# Fitting a minibinder to the loops of a hydrolase-like domain

The surface this minibinder covered was made mostly of loops. Glycine-rich stretches left their backbone open to hydrogen bonds, with a histidine nearby and a helix and a few strand residues completing the site. It belonged to a KANL3/Tex30 alpha/beta hydrolase-like domain-containing protein from Acidobacteriota.

Target sequence: MQSSSDTSPLRTIETLRGPAGRLEALLNAGQPDAPYAALVCHPHPLGGGTMHNKVVYHTAKAFQSLGLPVLRFNFRGTGLSEGEHDHGRGEQDDVRAALDWLQNEFSRPILFAGFSFGSFVGLRVCCGDARVRGLVGLGLPVHAEGRDYSYEFLRECPQPKLFISGTRDQYGPQEQVTAVIANAKPPAELVWIEDADHFFVGKLDQVRDAIAEWTNANFF

Starting binder, 91 residues: MATAEEVIQQFPEEFQERARERVKRLSKNGTVPETMLLYFLAAKERGKGVAAHANMFLNYYDDDDEDDDGKERVSLEDLLKTLLTILRELQ

Predicted starting complex, target first:
């Protein structure tokens, strides 16, 4: 039995700041010699999304199962983070701040994953950031009430990419998500979770396993 | 607990069955992370609606997680009383 009262695998991070102020964050511990660090972004805060979302949690666990330290954070105006929601504009700077924090803390290349809104915002930033070596998009939204999502930037995105979506996801219909990924610069892999809705209810083990398997195959 | 059904009745109908199951699971321990309570309060201050609160309640990761870092916990009853007050004010 291991006593780990002083080495908790989950740690609150007080030092992450973006242009809008302090961002609430959690770090799952990794192994000292981990070759990458990971960042996971949460779904839309107006729909109740936070870094404690179950999809975000299981994504973090997938990376942690491979020994990686994993940062989750709340975007501006979410949870206890300062600032106000900025509809995907200022949130891009929050992603940049998180990438800077990880680089300063670990000095390792980064693997990125995002769920829903978090995939949209984070992929746009991470595709243009040389520190990020691999990308995971979960529940990629194509259309939702009152909002269209454009992924033209994926055409020139060089990093290996994994996309995971549910076959019953109303915000990412199968035909439209397939078309988006078909126009992405290779390598890009698309995995369908049969009968899964947008939140992957009842299917999160399959999502976690798919992330871990792809990550292991491409980066270990 | 009497408060739980009052909260659930405030949720959109499509969420109510999942909410009953989640309350049943949470009641086995009777406590939840204080962070969950703080998030409901923050969401209220930011004008989030009933559906956002219901989604936060349903999709916050729960009690099977060994990653609990020893943060403070509050009673499920206190969480539900606070949430009920918030939901009633949003109508």
């Amino acid at each position: 039995m291991q006593s780990s009262s002083d080495t908790s695998p989950l740690r609150t991070i007080e030092t992450l700041r973006g242009p809008a102020g302090r961002l609430e964050a959690l770090l799952n511990a990794g192994q000292p010699d981990a070759p990458y660090a990971a960042l996971v972004c949460h779904p839309h805060p107006l729909g109740g999304g936070t870094m404690h979302n179950k999809v975000v949690y299981h994504t973090a666990k997938a990376f942690q199962s491979l020994g990686l330290p994993v940062l989750r954070f709340n975007f501006r105006g979410t949870g206890l983070s300062e600032g106000e929601h900025d509809h995907g504009r200022g949130e891009q700077d929050d992603v940049r701040a998180a990438l800077d924090w990880l680089q300063n803390e670990f000095s390792r290349p980064i693997l990125f994953a995002g769920f829903s809104f978090g995939s949209f915002v984070g992929l746009r930033v991470c595709c243009g950031d040389a520190r990020v070596r691999g990308l995971v998009g979960l529940g990629l939204p194509v259309h939702a009430e009152g909002r269209d999502y454009s992924y033209e930037f994926l055409r020139e995105c060089p990093q290996p990419k994994l996309f995971i979506s549910g076959t019953r996801d109303q915000y990412g219909p199968q035909e439209q998500v397939t078309a988006v990924i078909a126009n992405a610069k290779p390598p890009a892999e698309l995995v369908w979770i049969e009968d899964a809705d947008h939140f992957f209810v009842g299917k999160l083990d399959q999502v976690r396993d798919a992330i871990a398997e792809w990550t292991n195959a491409n980066f270990f | 607990m009497a408060t739980a059904e009052e909260v659930i009745q405030q949720f959109p109908e499509e969420f109510q069955e999942r909410a009953r199951e989640r309350v049943k699971r949470l009641s086995k321990n009777g406590t939840v992370p204080e962070t969950m309570l703080l998030y409901f309060l923050a969401a209220k201050e930011r004008g989030k609606g009933v559906a956002a609160h219901a989604n936060m309640f349903l999709n916050y990761y729960d009690d099977d997680d060994e990653d609990d870092d020893g943060k403070e916990r509050v009673s499920l009853e206190d969480l539900l009383k606070t949430l009920l007050t918030i939901l009633r004010e949003l109508q």

Every structure and every effect on binding described here came from computation rather than experiment.

At the start, the binder's third helix set L38, Y39 and R46 against the target's G77–S81 loop. Its fourth helix lay along target G47 and G48, and the loop that followed ran past target H52 and K54. In each trial, a script applied several swaps to the incumbent, the best design so far. Swaps always refer to binder residues.

## The glycine-rich loops and target H52

Trial 1, A42V/R46G/Y61R/D65N, ranked far lower than the starting design. Binder R46 had hydrogen-bonded to the backbone of target G77, G79 and S81, and glycine kept none of this. Binder Y61 had paired its backbone with target H52 and rested against K54 and Y57, whereas arginine only grazed H52. V42 reached target L80 and N65 brushed target Y57, but the binder shifted position. The losses at 46 and 61 were both plausible causes.

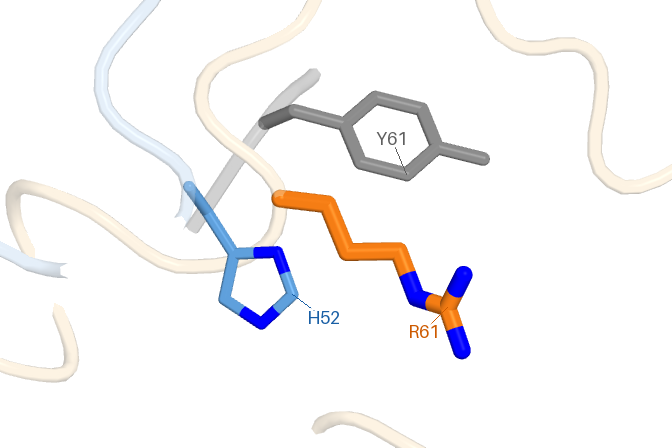
Y61R near target H52, with the old binder overlaid on the new pose, the old side chain in gray, the new one in orange and the target in blue. These views use one predicted model apiece and draw its polar contacts as dashes; a bond that most other predictions lack is treated as absent in the text.

In trial 2, K48R/Y61F ranked higher and became the incumbent. Binder K48 had simply leaned on target L46. Arginine kept that contact and added hydrogen bonds to the backbone of target P45 and G77, a good use of its broad, donor-rich guanidinium group. F61 made the same contacts as the tyrosine it replaced, and binder A52 settled against target G47. R48 looked the likelier contributor, though neither swap was tested alone.

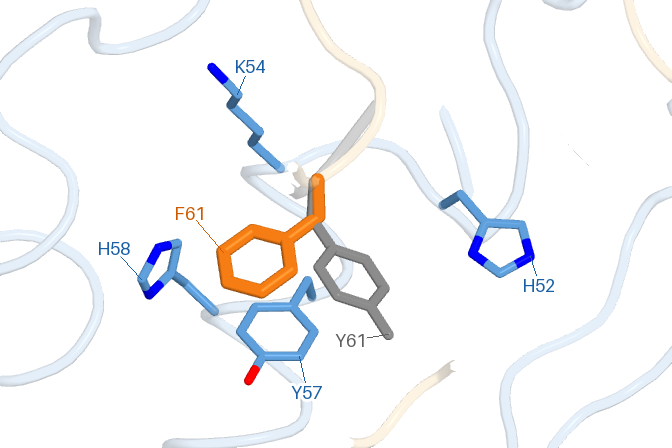
Y61F beside target H52, K54, Y57 and H58.

## Around target L80 and E24

A42Y/D68Y ranked lower in trial 3. Both positions had been marginal to the interface; now Y42 lay against target G79 and L80, and Y68 against target H52. Meanwhile, binder L38 lost target L80, R46 lost its packing against target T78, and F61 lost its backbone bond to target H52. The bulky rings may have won their contacts by displacing more useful ones.

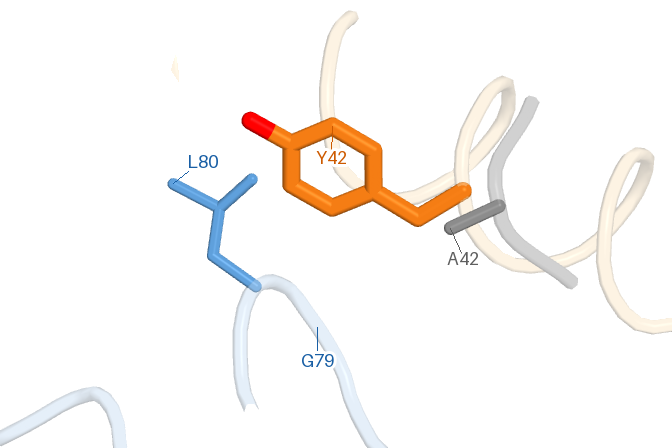
A42Y beside target G79 and L80.

Trial 4 introduced R18Y/L38P and ranked lower. Y18 preserved the arginine's contact with target V201 and added a hydrogen bond to target K54. Proline at 38, however, kept only a trace of leucine's hydrophobic contact with target L80. Proline also lacks the amide hydrogen used in helical bonding, so it may have disturbed the third helix right beside binder Y39.

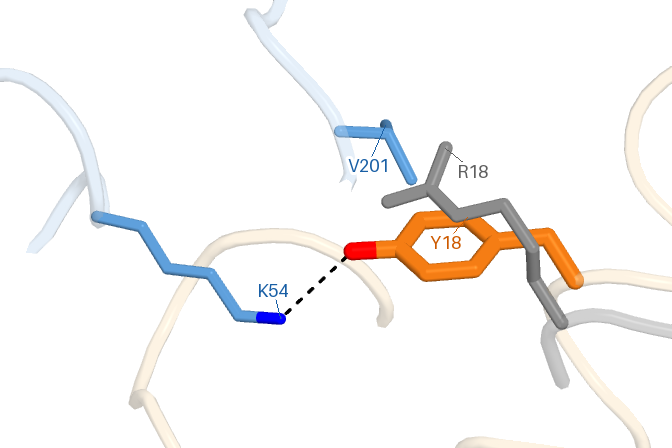
R18Y with target K54 and V201.

With Y39N/D67M, trial 5 ranked below the incumbent. Binder Y39 had hydrogen-bonded to target E24 and N74 while nestling among T50, H52, G79 and L80. Asparagine, polar but much shorter, hardly reached this patch. At 67, methionine gave up aspartate's salt bridge to target R72 and most of its packing. Either loss could have accounted for the drop.

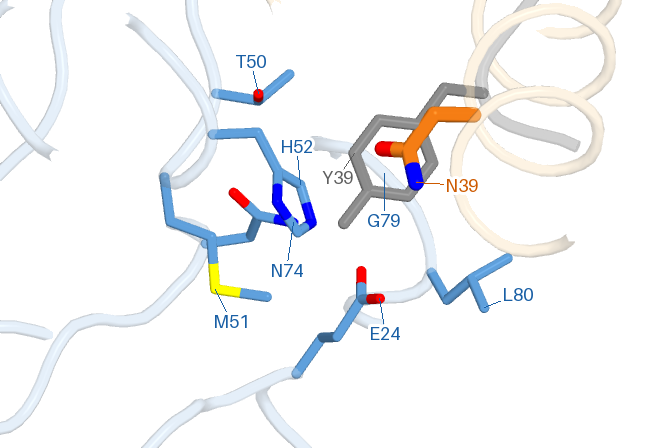
Y39N among target E24, T50, H52, N74, G79 and L80.

Trial 6, V7I/Q9E/Y39R/R46K, ranked far lower. Positions 7 and 9 had no lasting contact with the target before or after. R39 formed a salt bridge with target E24 but lost the ring's packing, and K46 traded arginine's backbone bonds for a bond to target G83. Binder L38 and N59 also came away from target L80 and F199, respectively. Suitable charge apparently could not stand in for shape.

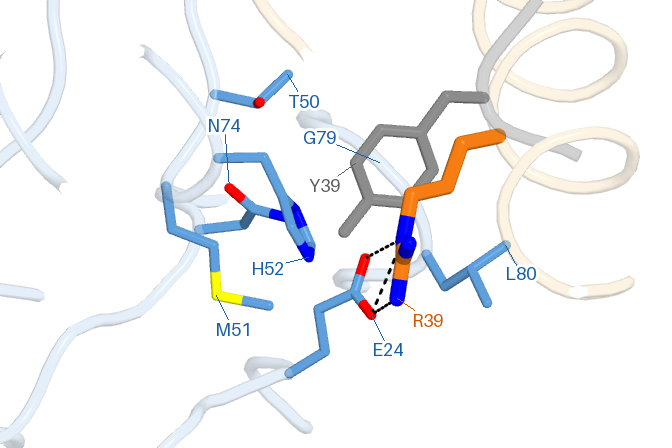
Y39R with target E24 and the surrounding T50, H52, N74 and L80.

## Target K54 and the strand around R11

Trial 7 brought R22Q/L58I/D64P/D69A, which ranked higher and was carried forward. Binder R22 had held a positive charge near target K54, and neutral glutamine replaced that likely repulsion with a hydrogen bond. A69 tucked against target R11, where aspartate had only skimmed T12. I58 retained the backbone bond to target K54, and position 64 stayed off the interface.

Elsewhere, binder Y39 and Y60 gained hydrogen bonds to target H52 and D63 met target Y57, although R48 lost its bond to target P45. Charge relief was an appealing explanation, but the gain belonged to the swaps as a group.

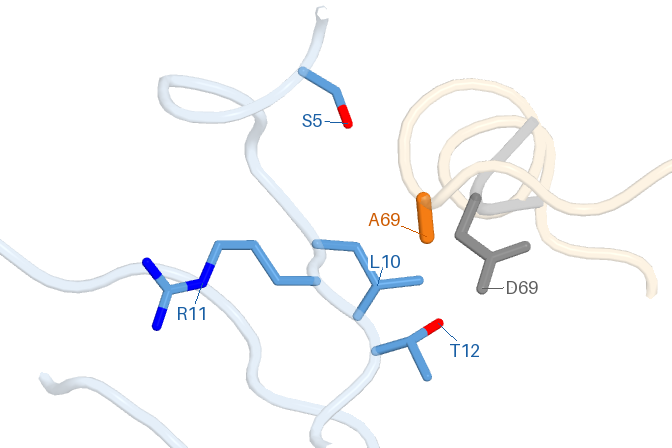
D69A near target S5, L10, R11 and T12.

## The backbone of target G77–S81

L38V/R46Q/A52L/M56I, in trial 8, ranked far lower than the new incumbent. Q46 bonded to target G77 but no longer to G79 or S81, and binder R48 lost its own bond to G77. I56 all but lost methionine's contact with target G48. V38 still met target L80, and L52 spread across target L46 and G47, yet that packing apparently could not offset the losses on both glycine-rich loops.

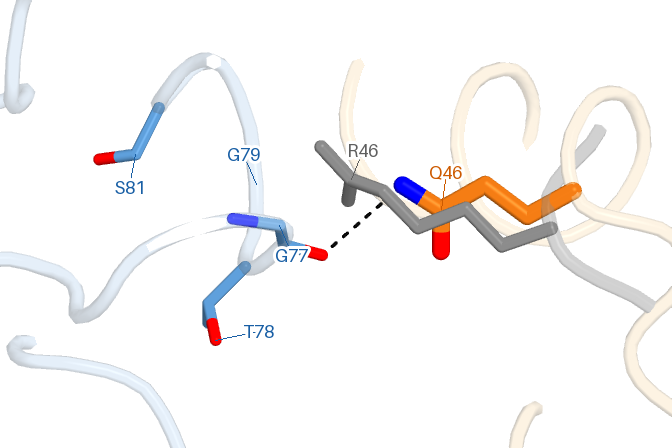
R46Q beside target G77, T78, G79 and S81.

Trial 9 combined L38A/Y39R/R46K/Y60A and ranked lower. A38 still touched target L80, and R39 paired with target E24 while keeping some loop packing. K46, though, merely rested on target G77 without hydrogen bonding, and A60 surrendered tyrosine's bond and packing with target H52. The binder also moved, rearranging its bonds around target K54, so the cost could not be assigned to one position.

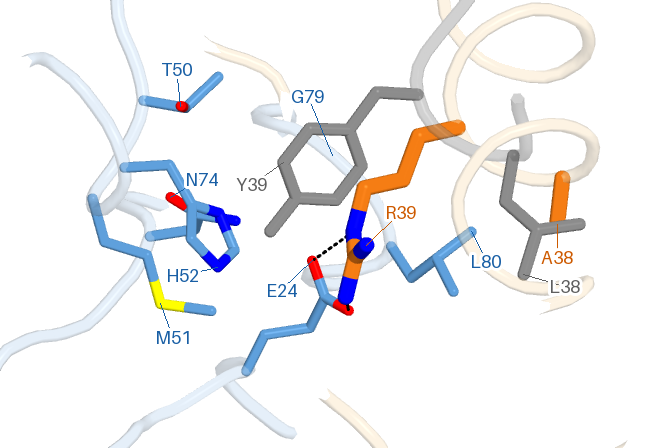
Y39R and L38A with target E24, H52, N74, G79 and L80.

In trial 10, R46E/I58L/N59S/F61I ranked far lower. The variant could not be placed reliably on the target, so its contacts were unknown. Glutamate cannot donate hydrogen bonds to backbone carbonyls as arginine does, making position 46 a reasonable suspect. But the other swaps all fell in the segment whose backbone had bonded to target H52 and K54, and could have mattered too.

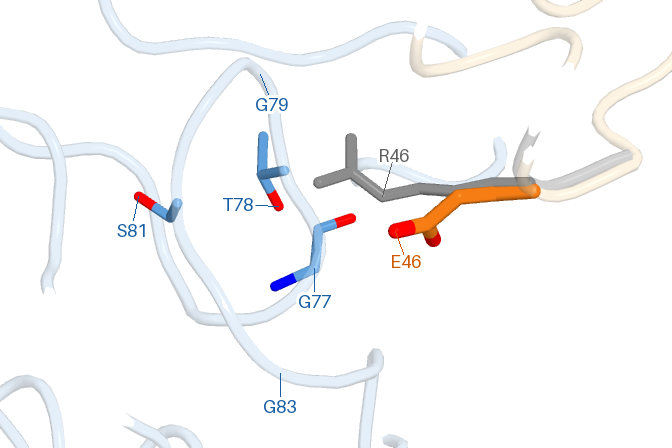
R46E, with the variant overlaid on the earlier design's pose, near target G77, T78, G79, S81 and G83.

## Between target H52 and L10

Trial 11, F57L/K71R, ranked about level with the incumbent, which stayed in place. Binder position 57 had no stable target contact in either form, and R71 exchanged a glancing touch on target T12 for equally faint ones on L10 and H52. Binder Y39 and Y60 lost their hydrogen bonds to target H52, suggesting that those particular bonds counted for little.

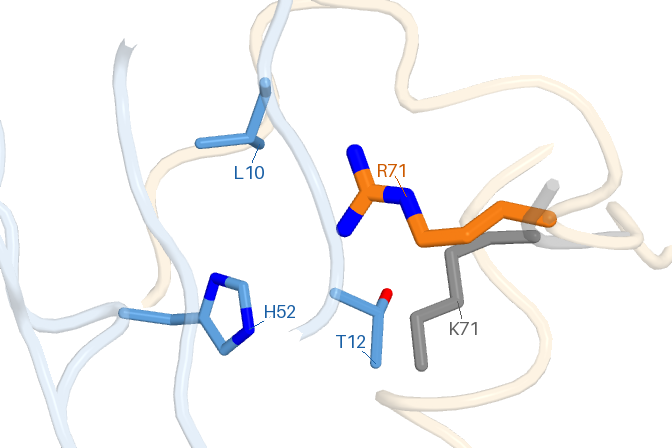
K71R near target L10, T12 and H52.

M56D/Y60A/E66D/A69D ranked far lower in trial 12. No trustworthy arrangement of the complex emerged, leaving only the old contacts as clues. Binder M56 had covered target G48, Y60 and E66 had both bonded to and packed against target H52, and A69 had met target R11. Shrinking the side chains around H52, or putting a charge where methionine had lain, might each have been costly.

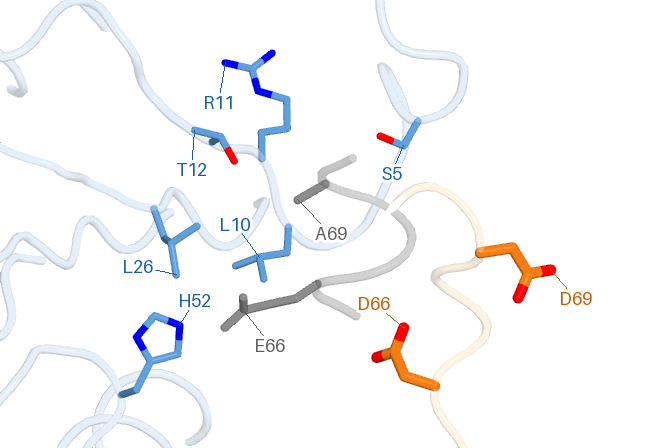
E66D and A69D, with the variant overlaid on the earlier design's pose, near target L10, R11, T12, L26 and H52.

## The loop around target L46

Trial 13 made the swaps R25H/R48M/A52S/D63L and ranked lower. M48 still lay against target L46 but could not supply arginine's hydrogen bond to target G77. The other changes looked benign: H25 removed a positive charge near target K54, S52 bonded to the backbone of target L46 instead of resting on G47, and L63 stayed against target Y57. Binder Y39 and Y60 again lost their H52 bonds, but trial 11 had tolerated that, which pointed tentatively to position 48.

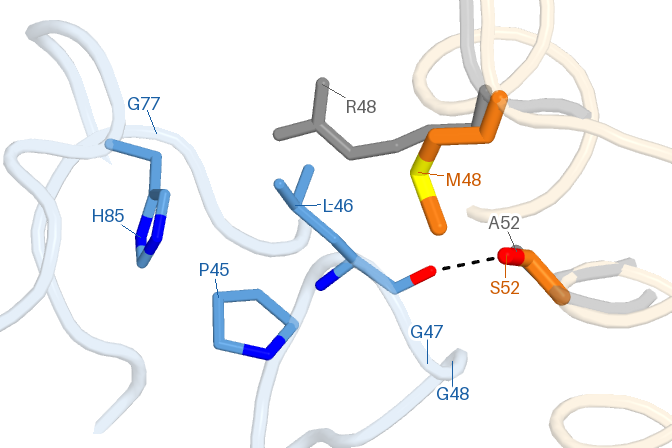
R48M and A52S with target P45, L46, G47, G48, G77 and H85.

For trial 14, R48E/F61Y ranked below the incumbent. Restoring tyrosine at 61 left that residue's contacts unchanged. Glutamate at 48, like methionine, kept target L46 and lost the bond to G77, while binder R46 lost its bond to target S81. Together with trials 2 and 13, this suggested that position 48 benefited from donating a hydrogen bond as well as packing.

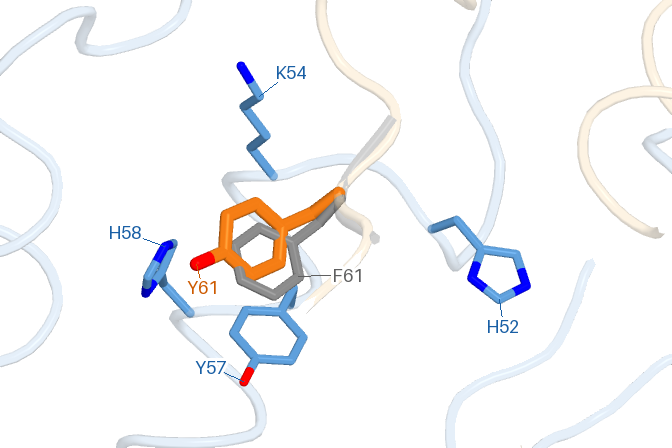
F61Y beside target H52, K54, Y57 and H58.

## The edges at target P9 and F199

Trial 15, R18G/R25A/I58A/D68L, left the ranking essentially unchanged and was not kept. G18 dropped faint contacts with target F199 and V201, while L68 firmed up a contact with target P9. A25 removed a like charge near target K54, though binder Q22 lost its bond there. A58 kept its own K54 bond, which ran through the binder's backbone, and binder F15 and N55 met target F199. Small gains and losses may have cancelled.

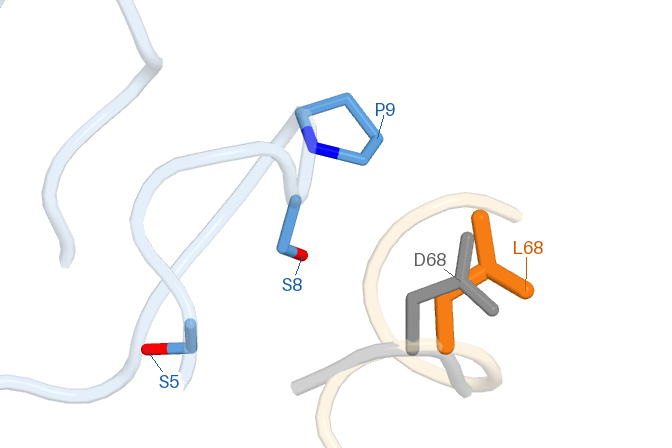
D68L near target S5, S8 and P9.

## The patch between target E24 and G79

In trial 17's predecessor position, trial 16, Y39H/E66L/A69Q/K71H ranked about the same as the incumbent and did not replace it. H39 kept a hydrogen bond to target E24 and packing against G79 and L80, plausibly because histidine, like tyrosine, is a polar ring. L66 lost glutamate's contacts with target H52, Q69 moved from target R11 to L10, and H71 bonded to target T12. Binder D63 also gained a salt bridge to target R72, so gains elsewhere could have masked a cost at 39.

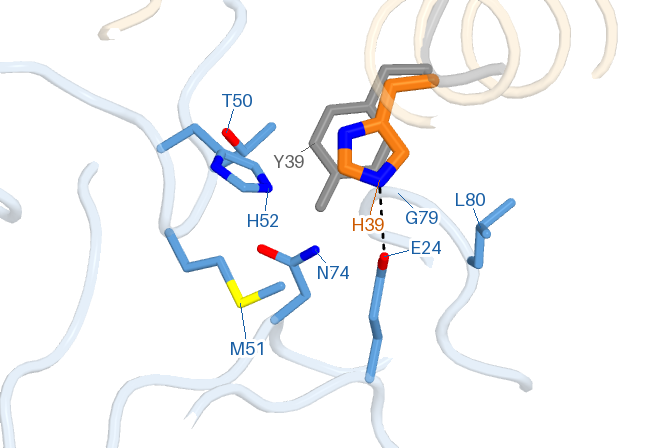
Y39H among target E24, T50, H52, N74, G79 and L80.

Y39L/R46N ranked lower in trial 17. Leucine, with no polar group to offer target E24 or N74, touched only H52. The short N46 bonded to target G77 but not to G79 or S81, and binder L38 lost target L80. New contacts from binder T35, A42 and R48 apparently did not make up the difference.

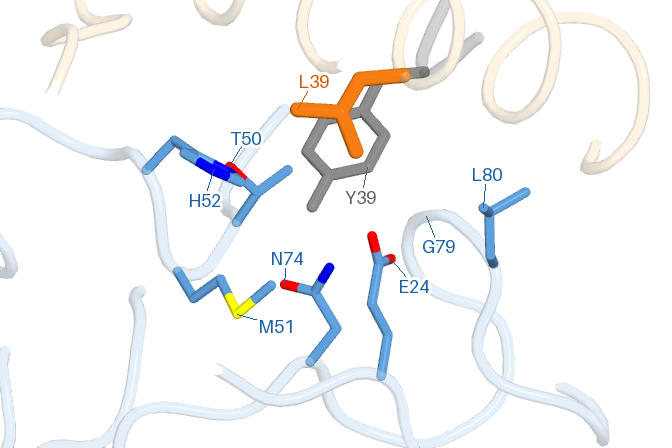
Y39L with target E24, T50, H52, N74, G79 and L80.

## The whole interface

The best design came from trial 7 and ranked far higher than the start. It carried K48R/Y61F from trial 2 together with R22Q/L58I/D64P/D69A.

Final binder: MATAEEVIQQFPEEFQERAREQVKRLSKNGTVPETMLLYFLAAKERGRGVAAHANMFINYFDDPDEDDAGKERVSLEDLLKTLLTILRELQ

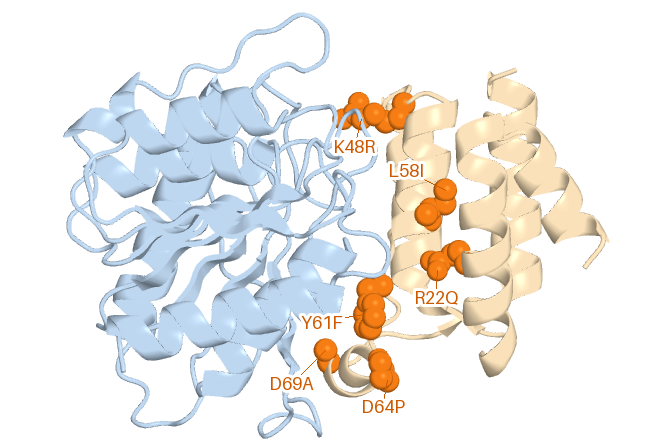
The final complex, with the target in pale blue, the binder in pale orange and the side chains that differ from the start as orange spheres.

The predictions favored long hydrogen-bond donors facing the target's exposed loop backbone, namely arginines at binder positions 46 and 48. Every variant that replaced either arginine ranked lower, even with lysine at 46, although other swaps always came along. At binder 39, they favored a polar ring able to bond to target E24 while lying against G79 and L80. Histidine was tolerated there, whereas designs with asparagine, arginine or leucine fell behind.

Around that core, the preferred design had leucine at 38 against target L80, methionine at 56 over target G48, and aromatic residues at 60 and 61, in a segment whose backbone bonded to target H52 and K54. Neutral glutamine at 22 appeared to suit target K54, while binder positions 57, 58 and 71 accepted other side chains.

The predictions argued against proline at 38, acidic residues facing the glycine-rich loops, and added bulk that displaced existing contacts. New contacts at the edges did not rescue the predicted binding of any design that had lost R46's hold on the target's G77–S81 loop.